# A nanobody against a halobacterial output domain: interface changes and their predicted effects

Target, a halobacterial output domain-containing protein from Haloarchaeobius (possibly one domain of it): MHEDEHTESKATVQRQFDFEGIDPSMAVVQTLAEATEQPPLQVETLFDYIDPDALDTLLRSSGHGDFEPVTSVVFSIEERTVTVGCDGFVVVAGP

Starting nanobody, 118 residues: QVQLVEYGGGSVQAGGYLRLSCVASGSNFSNIAMGWYRQAPGKERELVASILGDYTYPYADSVKGRFTISRDNAKNTVYLQMNSLKPEDTAVYYCAAADLRYRSTIYWGQGTQVTVSS

Backbone model:
Amino acid sequence: MHEDEHTESKATVQRQFDFEGIDPSMAVVQTLAEATEQPPLQVETLFDYIDPDALDTLLRSSGHGDFEPVTSVVFSIEERTVTVGCDGFVVVAGP
Amino acid sequence: QVQLVEYGGGSVQAGGYLRLSCVASGSNFSNIAMGWYRQAPGKERELVASILGDYTYPYADSVKGRFTISRDNAKNTVYLQMNSLKPEDTAVYYCAAADLRYRSTIYWGQGTQVTVSS
Repeated sequence: MHEDEHTESKATVQRQFDFEGIDPSMAVVQTLAEATEQPPLQVETLFDYIDPDALDTLLRSSGHGDFEPVTSVVFSIEERTVTVGCDGFVVVAGP
Repeated sequence: QVQLVEYGGGSVQAGGYLRLSCVASGSNFSNIAMGWYRQAPGKERELVASILGDYTYPYADSVKGRFTISRDNAKNTVYLQMNSLKPEDTAVYYCAAADLRYRSTIYWGQGTQVTVSS
């Protein structure tokens, strides 16, 4: 029963993006706004938790990098866990 | 730096419709959150709708089903389609924008008056 999740379980939001059309950092902000149910104009600034340029660079390295070990980045924003995959998958879990 | 100019306000009878637009100038429009607030006389400014990428925050209950926010990145413009207007929709409507990936300042337009007569 998922209809009363706002009280008993932590909301998990997942989205699929095309990183050719949107930066990974922007995809995170968009997914976080949905997960927190906050207006986008009132959501916390991503830079306070992770460097958006660094995140974008790591997840866009597949085209010309000589390494391929980075398939996802996982980090925390307060009590939430954010997972961003190089395939465009973004998950925000918790609290 | 982002500058916002609202268009499309005016007077209309109840049941009518208006389409507001907000033209953004400056930098990087596609990477910013945008939205519409309104302020009726004697009331606090309230969020009506906002959009970031393809995500629209749920509308204020009072406008749900009647108002639709959308954006056209090619024209650097965000729209608010307002249908089935009611006298209680009378307010100054403000466009707002911010880039939430970095330290953000909320930029505000000058406001456009919407008046709905019964």

All structures and binding outcomes described here are computed, not measured. Residues are numbered sequentially along each chain, not by an antibody scheme.

The target site combines a greasy surface (Met26, Val29, Ala33, Pro39, Pro40, Leu41) with polar and charged groups, including Arg15, Asp23, Gln30, Glu34, Glu37 and Asp48. In the starting nanobody, CDR2 lies along Met26 to Pro40. CDR3 reaches Asp23 through Arg101 and Asp48 through Arg103, while CDR1 adds Asn31 against Met26 and Ala33 against Leu41. Each design below alters the running best, which is replaced only when a design is ranked ahead of it.

## 1. L52Y/Y102G

Leu52, in CDR2, lies against the target's Met26, Val29, Gln30 and Pro40. Tyr102, in CDR3, rests on Pro52, hydrogen-bonds to Asp53 and makes a backbone hydrogen bond to Thr45. Replacing them with tyrosine and glycine is predicted to bind worse, so the starting nanobody remains the running best. The new complex is not placed reliably enough to describe contacts. Glycine removes Tyr102's side-chain contacts, which may contribute, but the two changes cannot be separated.

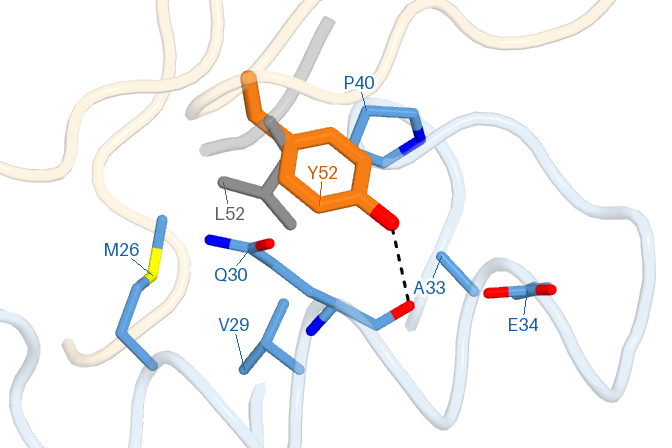
Close-up of L52Y, with the old side chain in gray, the new one in orange and the target's Met26, Val29, Gln30, Ala33, Glu34 and Pro40 in blue. Each close-up shows one of several predicted models, with close polar atoms joined by dashes; the text follows the consensus of the predictions, so the two can differ.

## 2. A96F

Ala96, at the start of CDR3, only grazes the target's Leu41. Changing it to phenylalanine is predicted to bind more tightly, and A96F is carried forward. Phe96 now lies against Pro40 and Leu41, and the binder's Ile106 and Trp108 also meet Leu41, although Ala33 no longer does. The likely reason is that a large aromatic side chain covers more of this greasy surface than alanine can.

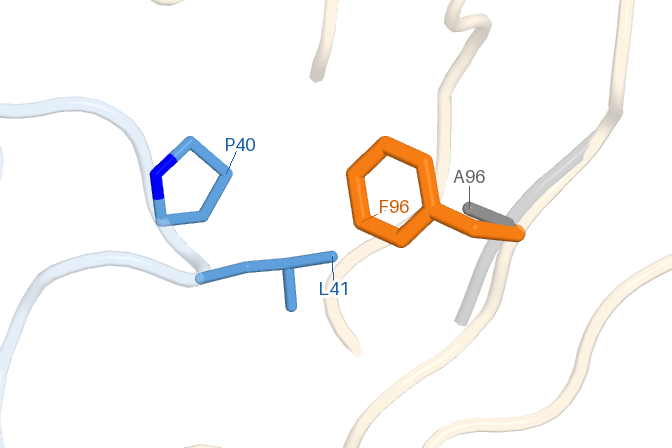
Close-up of A96F beside the target's Pro40 and Leu41.

## 3. L52V

In the running best, Leu52 touches the target's Met26, Val29 and Gln30. Shortening it to valine leaves predicted binding about the same, and leucine is kept. Val52 gives up Met26 but reaches Ala33, while the salt bridge between the binder's Asp54 and the target's Arg15 disappears. One greasy side chain replaces another here, which may be why little changes.

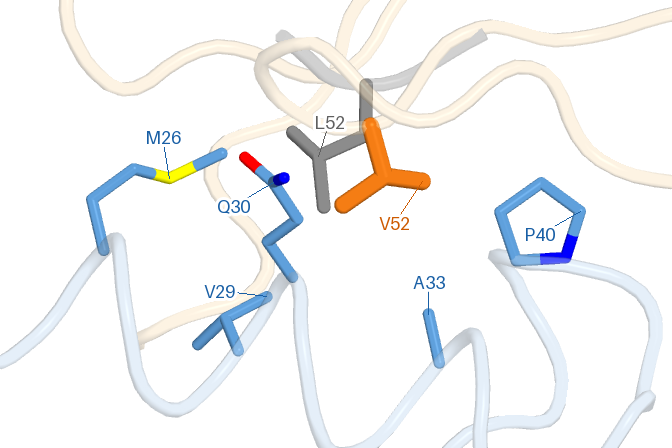
Close-up of L52V with the target's Met26, Val29, Gln30, Ala33 and Pro40.

## 4. D54T

Asp54, in CDR2, forms a salt bridge with the target's Arg15 and a hydrogen bond to Gln30. With threonine in its place, the calculation sees essentially no difference, and aspartate stays. Thr54 loses the charge pairing but keeps a side-chain hydrogen bond to Gln30 and adds one from its backbone. The retained polar contact may offset the lost salt bridge.

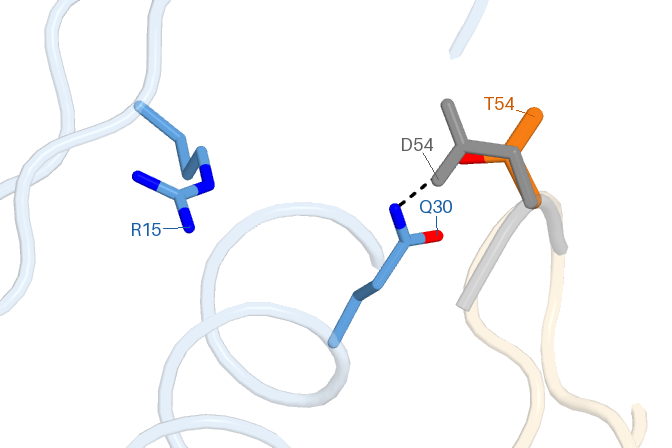
Close-up of D54T with the target's Arg15 and Gln30.

## 5. L52Q

Leu52 again starts from contacts with the target's Met26, Val29 and Gln30, this time changing to glutamine. The change is favored by the calculation and joins the running best. Gln52 lies against Gln30 and Ala33, and the binder's Asn31 gains contact with Ile22. A polar side chain may suit the neighboring Gln30 better than leucine does, though no hydrogen bond between them is modelled.

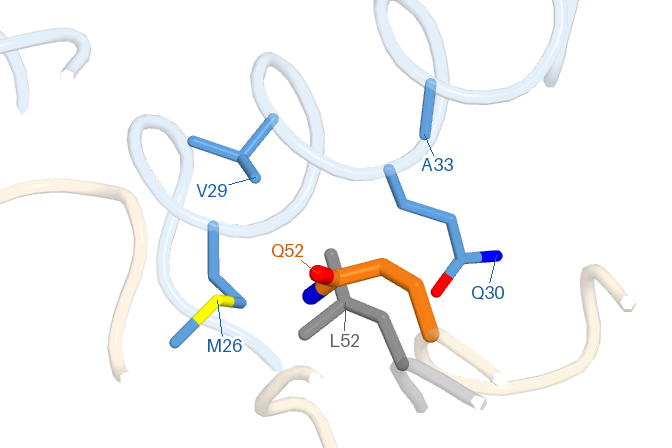
Close-up of L52Q with the target's Met26, Val29, Gln30 and Ala33.

## 6. G53M

Gly53, in CDR2, comes only marginally close to the target's Gln30. Methionine here is predicted to diminish binding, so glycine is retained. Met53 finds no lasting contact of its own, and the neighboring Asp54 loses both its salt bridge with Arg15 and its hydrogen bond to Gln30. The added bulk probably disturbs this part of the loop without earning a contact in return.

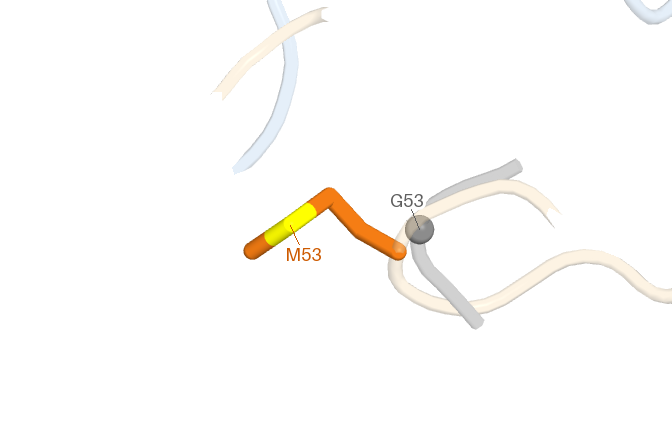
Close-up of G53M, with the old binder laid onto the new pose and no target residue close enough to be drawn.

## 7. R103E/I106V

Both changes are in CDR3: Arg103 forms a salt bridge with the target's Asp48, and Ile106 lies against Leu41. Together, glutamate and valine are predicted to boost binding, and both are carried forward. Val106 keeps the Leu41 contact, but Glu103 now sits near Asp48 with the same negative charge. The contacts do not explain the gain, and it cannot be assigned to either change.

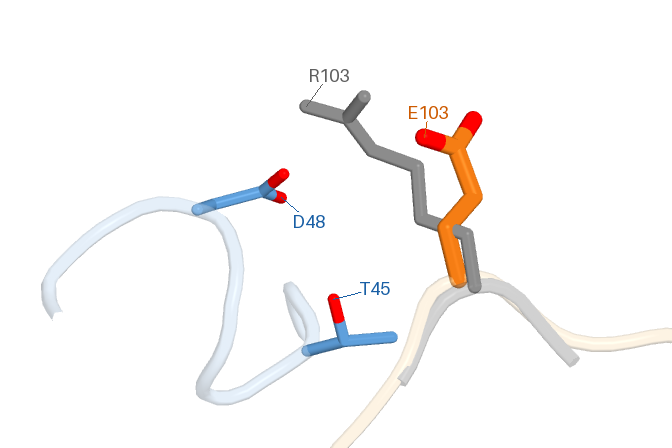
Close-up of R103E with the target's Thr45 and Asp48.

## 8. Y57F

Tyr57, in CDR2, rests against the target's Ala33, Gln38 and Pro40. Phenylalanine, which lacks only the hydroxyl, is predicted to bind more weakly, and tyrosine stays. Phe57 keeps all three contacts, while the binder's Gln52 loses Val29 and Tyr102 loses its packing against Asp53. The missing hydroxyl may matter in these partly polar surroundings, although the running best shows no hydrogen bond from it.

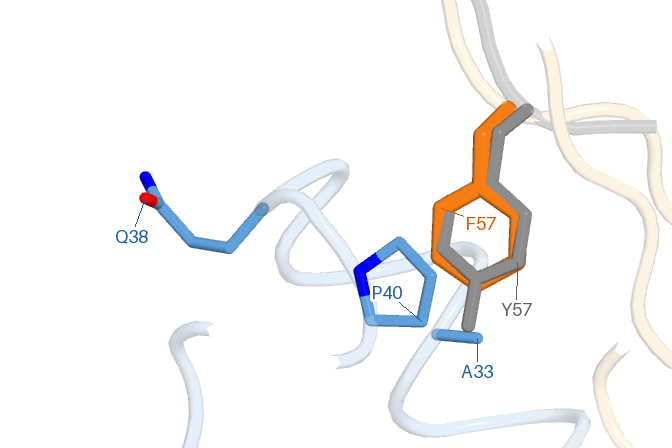
Close-up of Y57F with the target's Ala33, Gln38 and Pro40.

## 9. Y55E

Tyr55, in CDR2, lies against the target's Ala33 and Glu34 and hydrogen-bonds to Glu37. Glutamate in its place is predicted to destabilize the complex severely, and the running best is unchanged. Glu55 turns up instead against Phe17, Ile22 and Gln30. The change removes an aromatic ring and puts a negative charge where the target already has Glu34 and Glu37, a likely source of the loss.

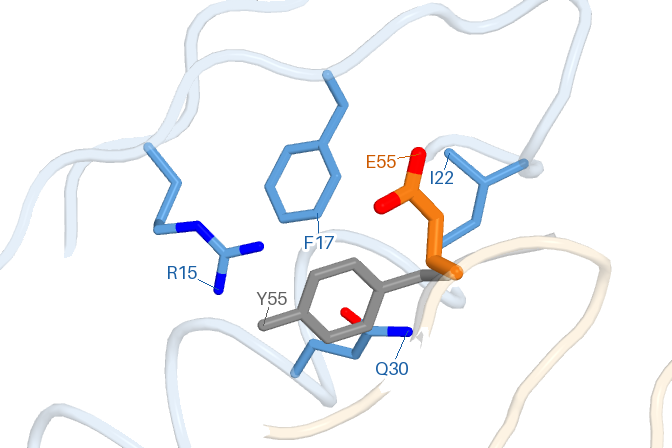
Close-up of Y55E, with the old binder laid onto the new pose beside the target's Arg15, Phe17, Ile22 and Gln30.

## 10. G53M/Y57F

This design joins two changes already seen singly. Gly53 skims the target's Gln30, and Tyr57 contacts Ala33, Gln38 and Pro40. The pair is strongly disfavored by the calculation, and neither change is kept. Met53 now reaches Ile22, but Phe57 loses Gln38. Y57F alone also falls behind this running best, so the new methionine contact evidently does not compensate.

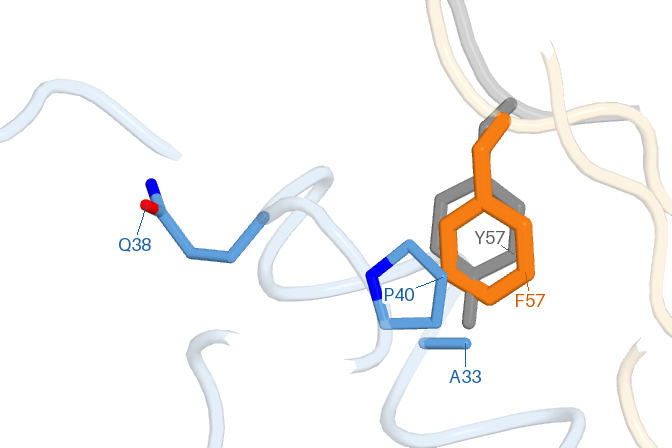
Close-up of Y57F with the target's Ala33, Gln38 and Pro40.

## 11. T56P

Thr56, in CDR2, has no lasting contact with the target. Proline at this position is predicted to bind worse, and threonine remains. The whole pose shifts: Pro56 just brushes Gln30, Tyr55 moves to Phe17 and Asp18, and Asn31 leaves Ile22 and Met26. Proline restricts the backbone, so it may prevent the loop from holding its earlier shape.

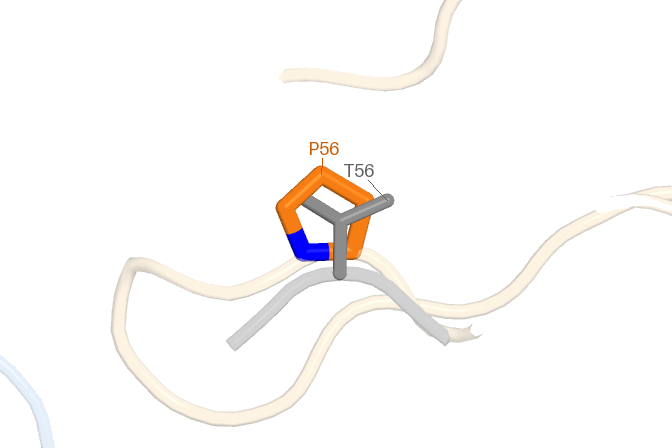
Close-up of T56P, with the old binder laid onto the new pose and no target residue close enough to be drawn.

## 12. G53L

Gly53, with its slight approach to the target's Gln30, is now changed to leucine. Binding is predicted to be much weaker, and glycine is kept. Leu53 comes no closer to Gln30 than glycine did, while Gln52 loses both Val29 and Gln30 and Asn31 loses Ile22. As with methionine, the extra bulk seems to cost neighboring contacts.

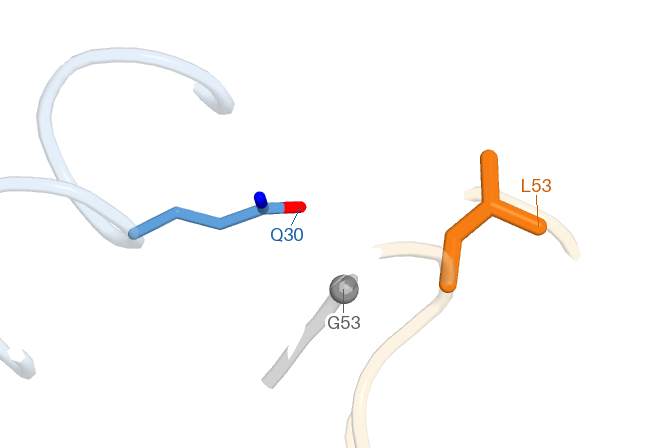
Close-up of G53L with the target's Gln30.

## 13. G53M/T56P

Here Gly53, marginally near the target's Gln30, and Thr56, without a lasting contact, change together. The combination is predicted to diminish binding greatly, leaving the running best as it was. The pose shifts; Met53 merely skirts Gly21 and Ile22, while Pro56 makes a backbone hydrogen bond to Gln30. Added bulk and a stiffer backbone may both disturb the loop, but their shares are unknown.

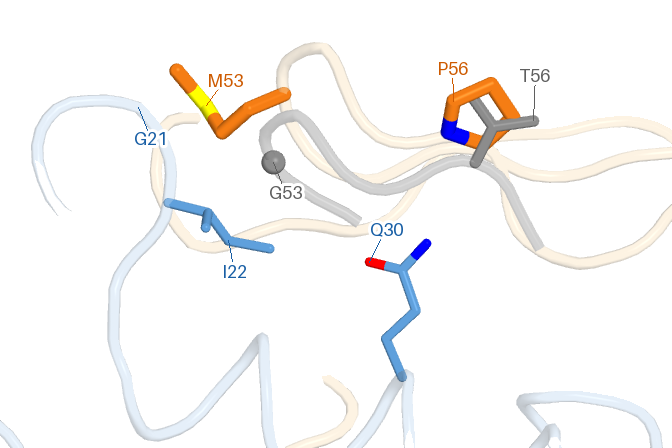
Close-up of G53M/T56P, with the old binder laid onto the new pose beside the target's Gly21, Ile22 and Gln30.

## 14. R101S

Arg101, in CDR3, forms a salt bridge with the target's Asp23, hydrogen-bonds to Ser25, lies against Ser25, Met26 and Pro52, and pairs backbone to backbone with Phe47. Serine here is predicted to destabilize the complex by a wide margin, so arginine stays. No dependable placement emerges for the new complex. Serine is short and uncharged, so it cannot replace the salt bridge, a likely cause of the loss.

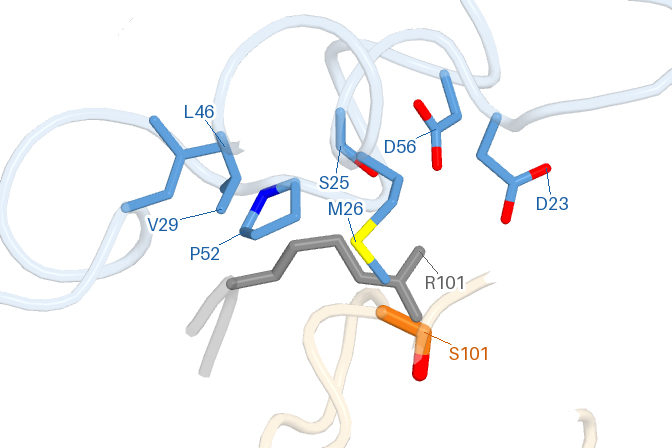
Close-up of R101S, with the variant laid onto the earlier design's pose beside the target's Asp23, Ser25, Met26, Val29, Leu46, Pro52 and Asp56.

## 15. A33M/E103H

Ala33, in CDR1, barely reaches the target's Pro40, and Glu103, in CDR3, sits near the like-charged Asp48. Methionine and histidine together are predicted to bind far worse, and neither is adopted. Yet Met33 lies against Pro40, and His103 contacts Thr45 and hydrogen-bonds to Asp48. These local gains do not explain the result, and the changes cannot be judged separately.

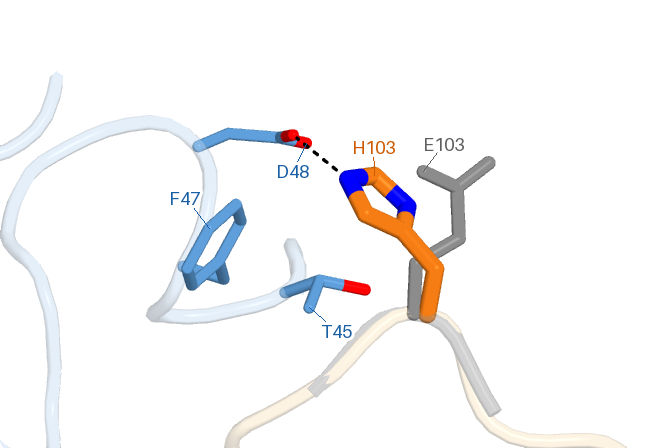
Close-up of E103H with the target's Thr45, Phe47 and Asp48.

## 16. G53D

Gly53, still only skimming the target's Gln30, is changed to aspartate. The calculation disfavors this heavily, and glycine remains. Asp53 merely grazes Met26, while Asn31 loses Ile22, Ser50 loses Pro40 and Gln52 loses Val29. A charged side chain gains little beside greasy Met26, which may add to the cost of replacing glycine.

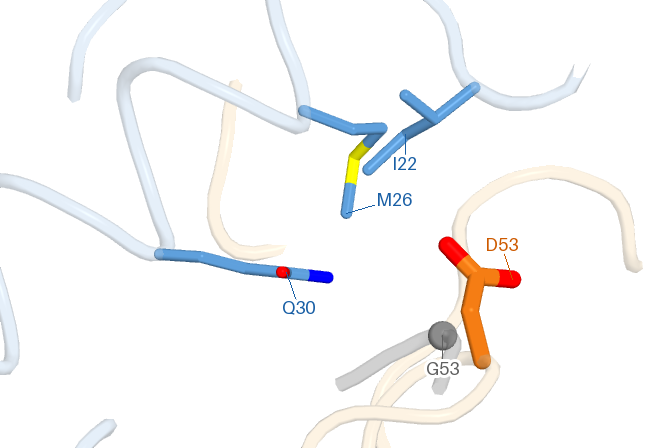
Close-up of G53D, with the old binder laid onto the new pose beside the target's Ile22, Met26 and Gln30.

## 17. D99H

Asp99, in CDR3, has only a fleeting contact with the target's Met26. Histidine is predicted to weaken binding markedly, and aspartate is retained. His99 has no lasting contact, and elsewhere Gln52 loses Val29 and Pro58 loses Glu37. These modest shifts do not account for so large a drop.

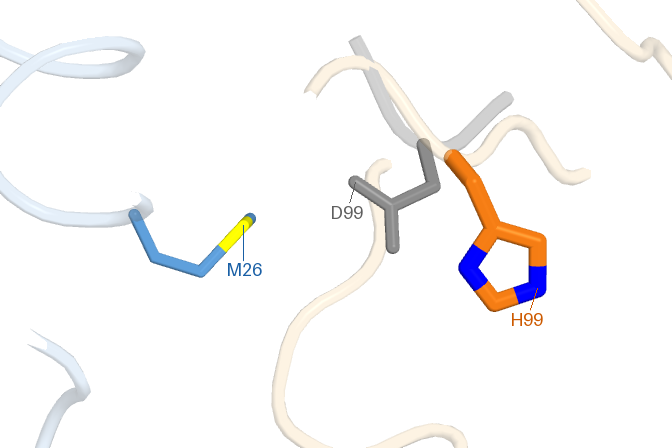
Close-up of D99H with the target's Met26.

## 18. I32K/Y57F

Ile32, in CDR1, lies against the target's Met26, and Tyr57 touches Ala33, Gln38 and Pro40. Lysine and phenylalanine together are predicted to bind far more weakly, so neither is kept. Lys32 has no lasting contact, and Phe57 loses Gln38. Y57F is unfavorable alone; exchanging greasy Ile32 for a charged side chain beside Met26 may add to the loss.

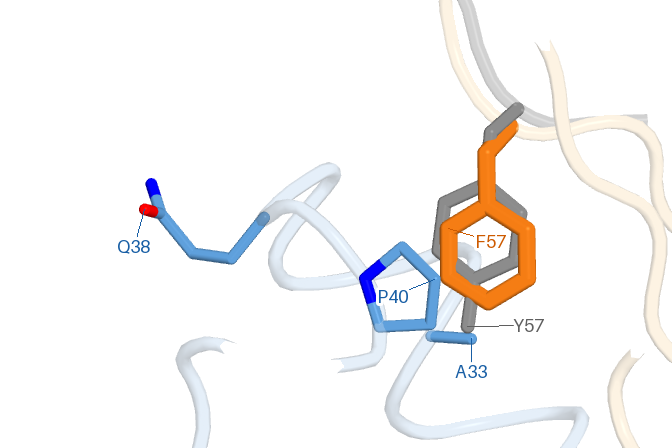
Close-up of Y57F with the target's Ala33, Gln38 and Pro40.

## The best design overall

The overall best carries L52Q, A96F, R103E and I106V, and is predicted to bind far better than the starting nanobody: QVQLVEYGGGSVQAGGYLRLSCVASGSNFSNIAMGWYRQAPGKERELVASIQGDYTYPYADSVKGRFTISRDNAKNTVYLQMNSLKPEDTAVYYCFAADLRYESTVYWGQGTQVTVSS

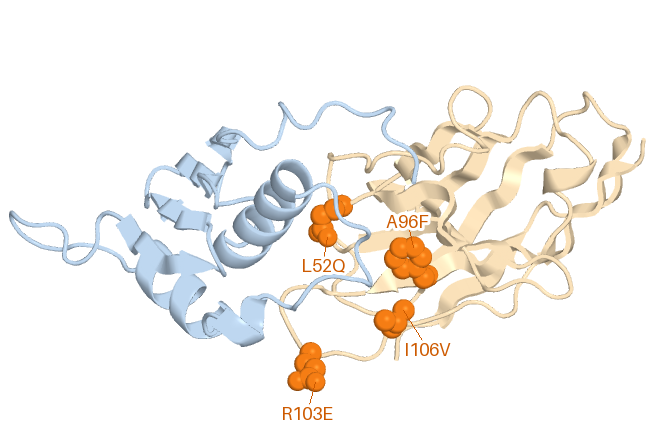
The whole final complex, with the target in pale blue, the binder in pale orange and the side chains that differ from the start as orange spheres.

## What this target wants from a binder

The predictions favor a large aromatic side chain at binder position 96, against the target's Pro40 and Leu41. They also favor tyrosine at 57, beside Ala33, Gln38 and Pro40, and at 55, near Ala33, Glu34 and Glu37, where glutamate is a poor substitute. Position 101 calls for arginine, which pairs with Asp23; serine is the only alternative tried.

At position 52, glutamine is preferred to leucine, and valine merely matches leucine. Tyrosine there was tried only alongside Y102G, so its own effect is unknown. Position 54 appears tolerant: threonine performs about as well as aspartate, though this was tested before L52Q was in place.

Some positions matter without touching much. Glycine is best kept at 53, where methionine, leucine and aspartate all do worse, and proline is best avoided at 56. Aspartate is preferred to histidine at 99, for reasons the contacts leave open. Keeping a greasy residue at 32, against Met26, looks sensible, but lysine was tried only together with Y57F.

Position 103 carries a caution. Glutamate is accepted near Asp48 when paired with I106V, despite the like charges, and histidine fails in company with A33M. An apparent charge match is therefore not a dependable guide there.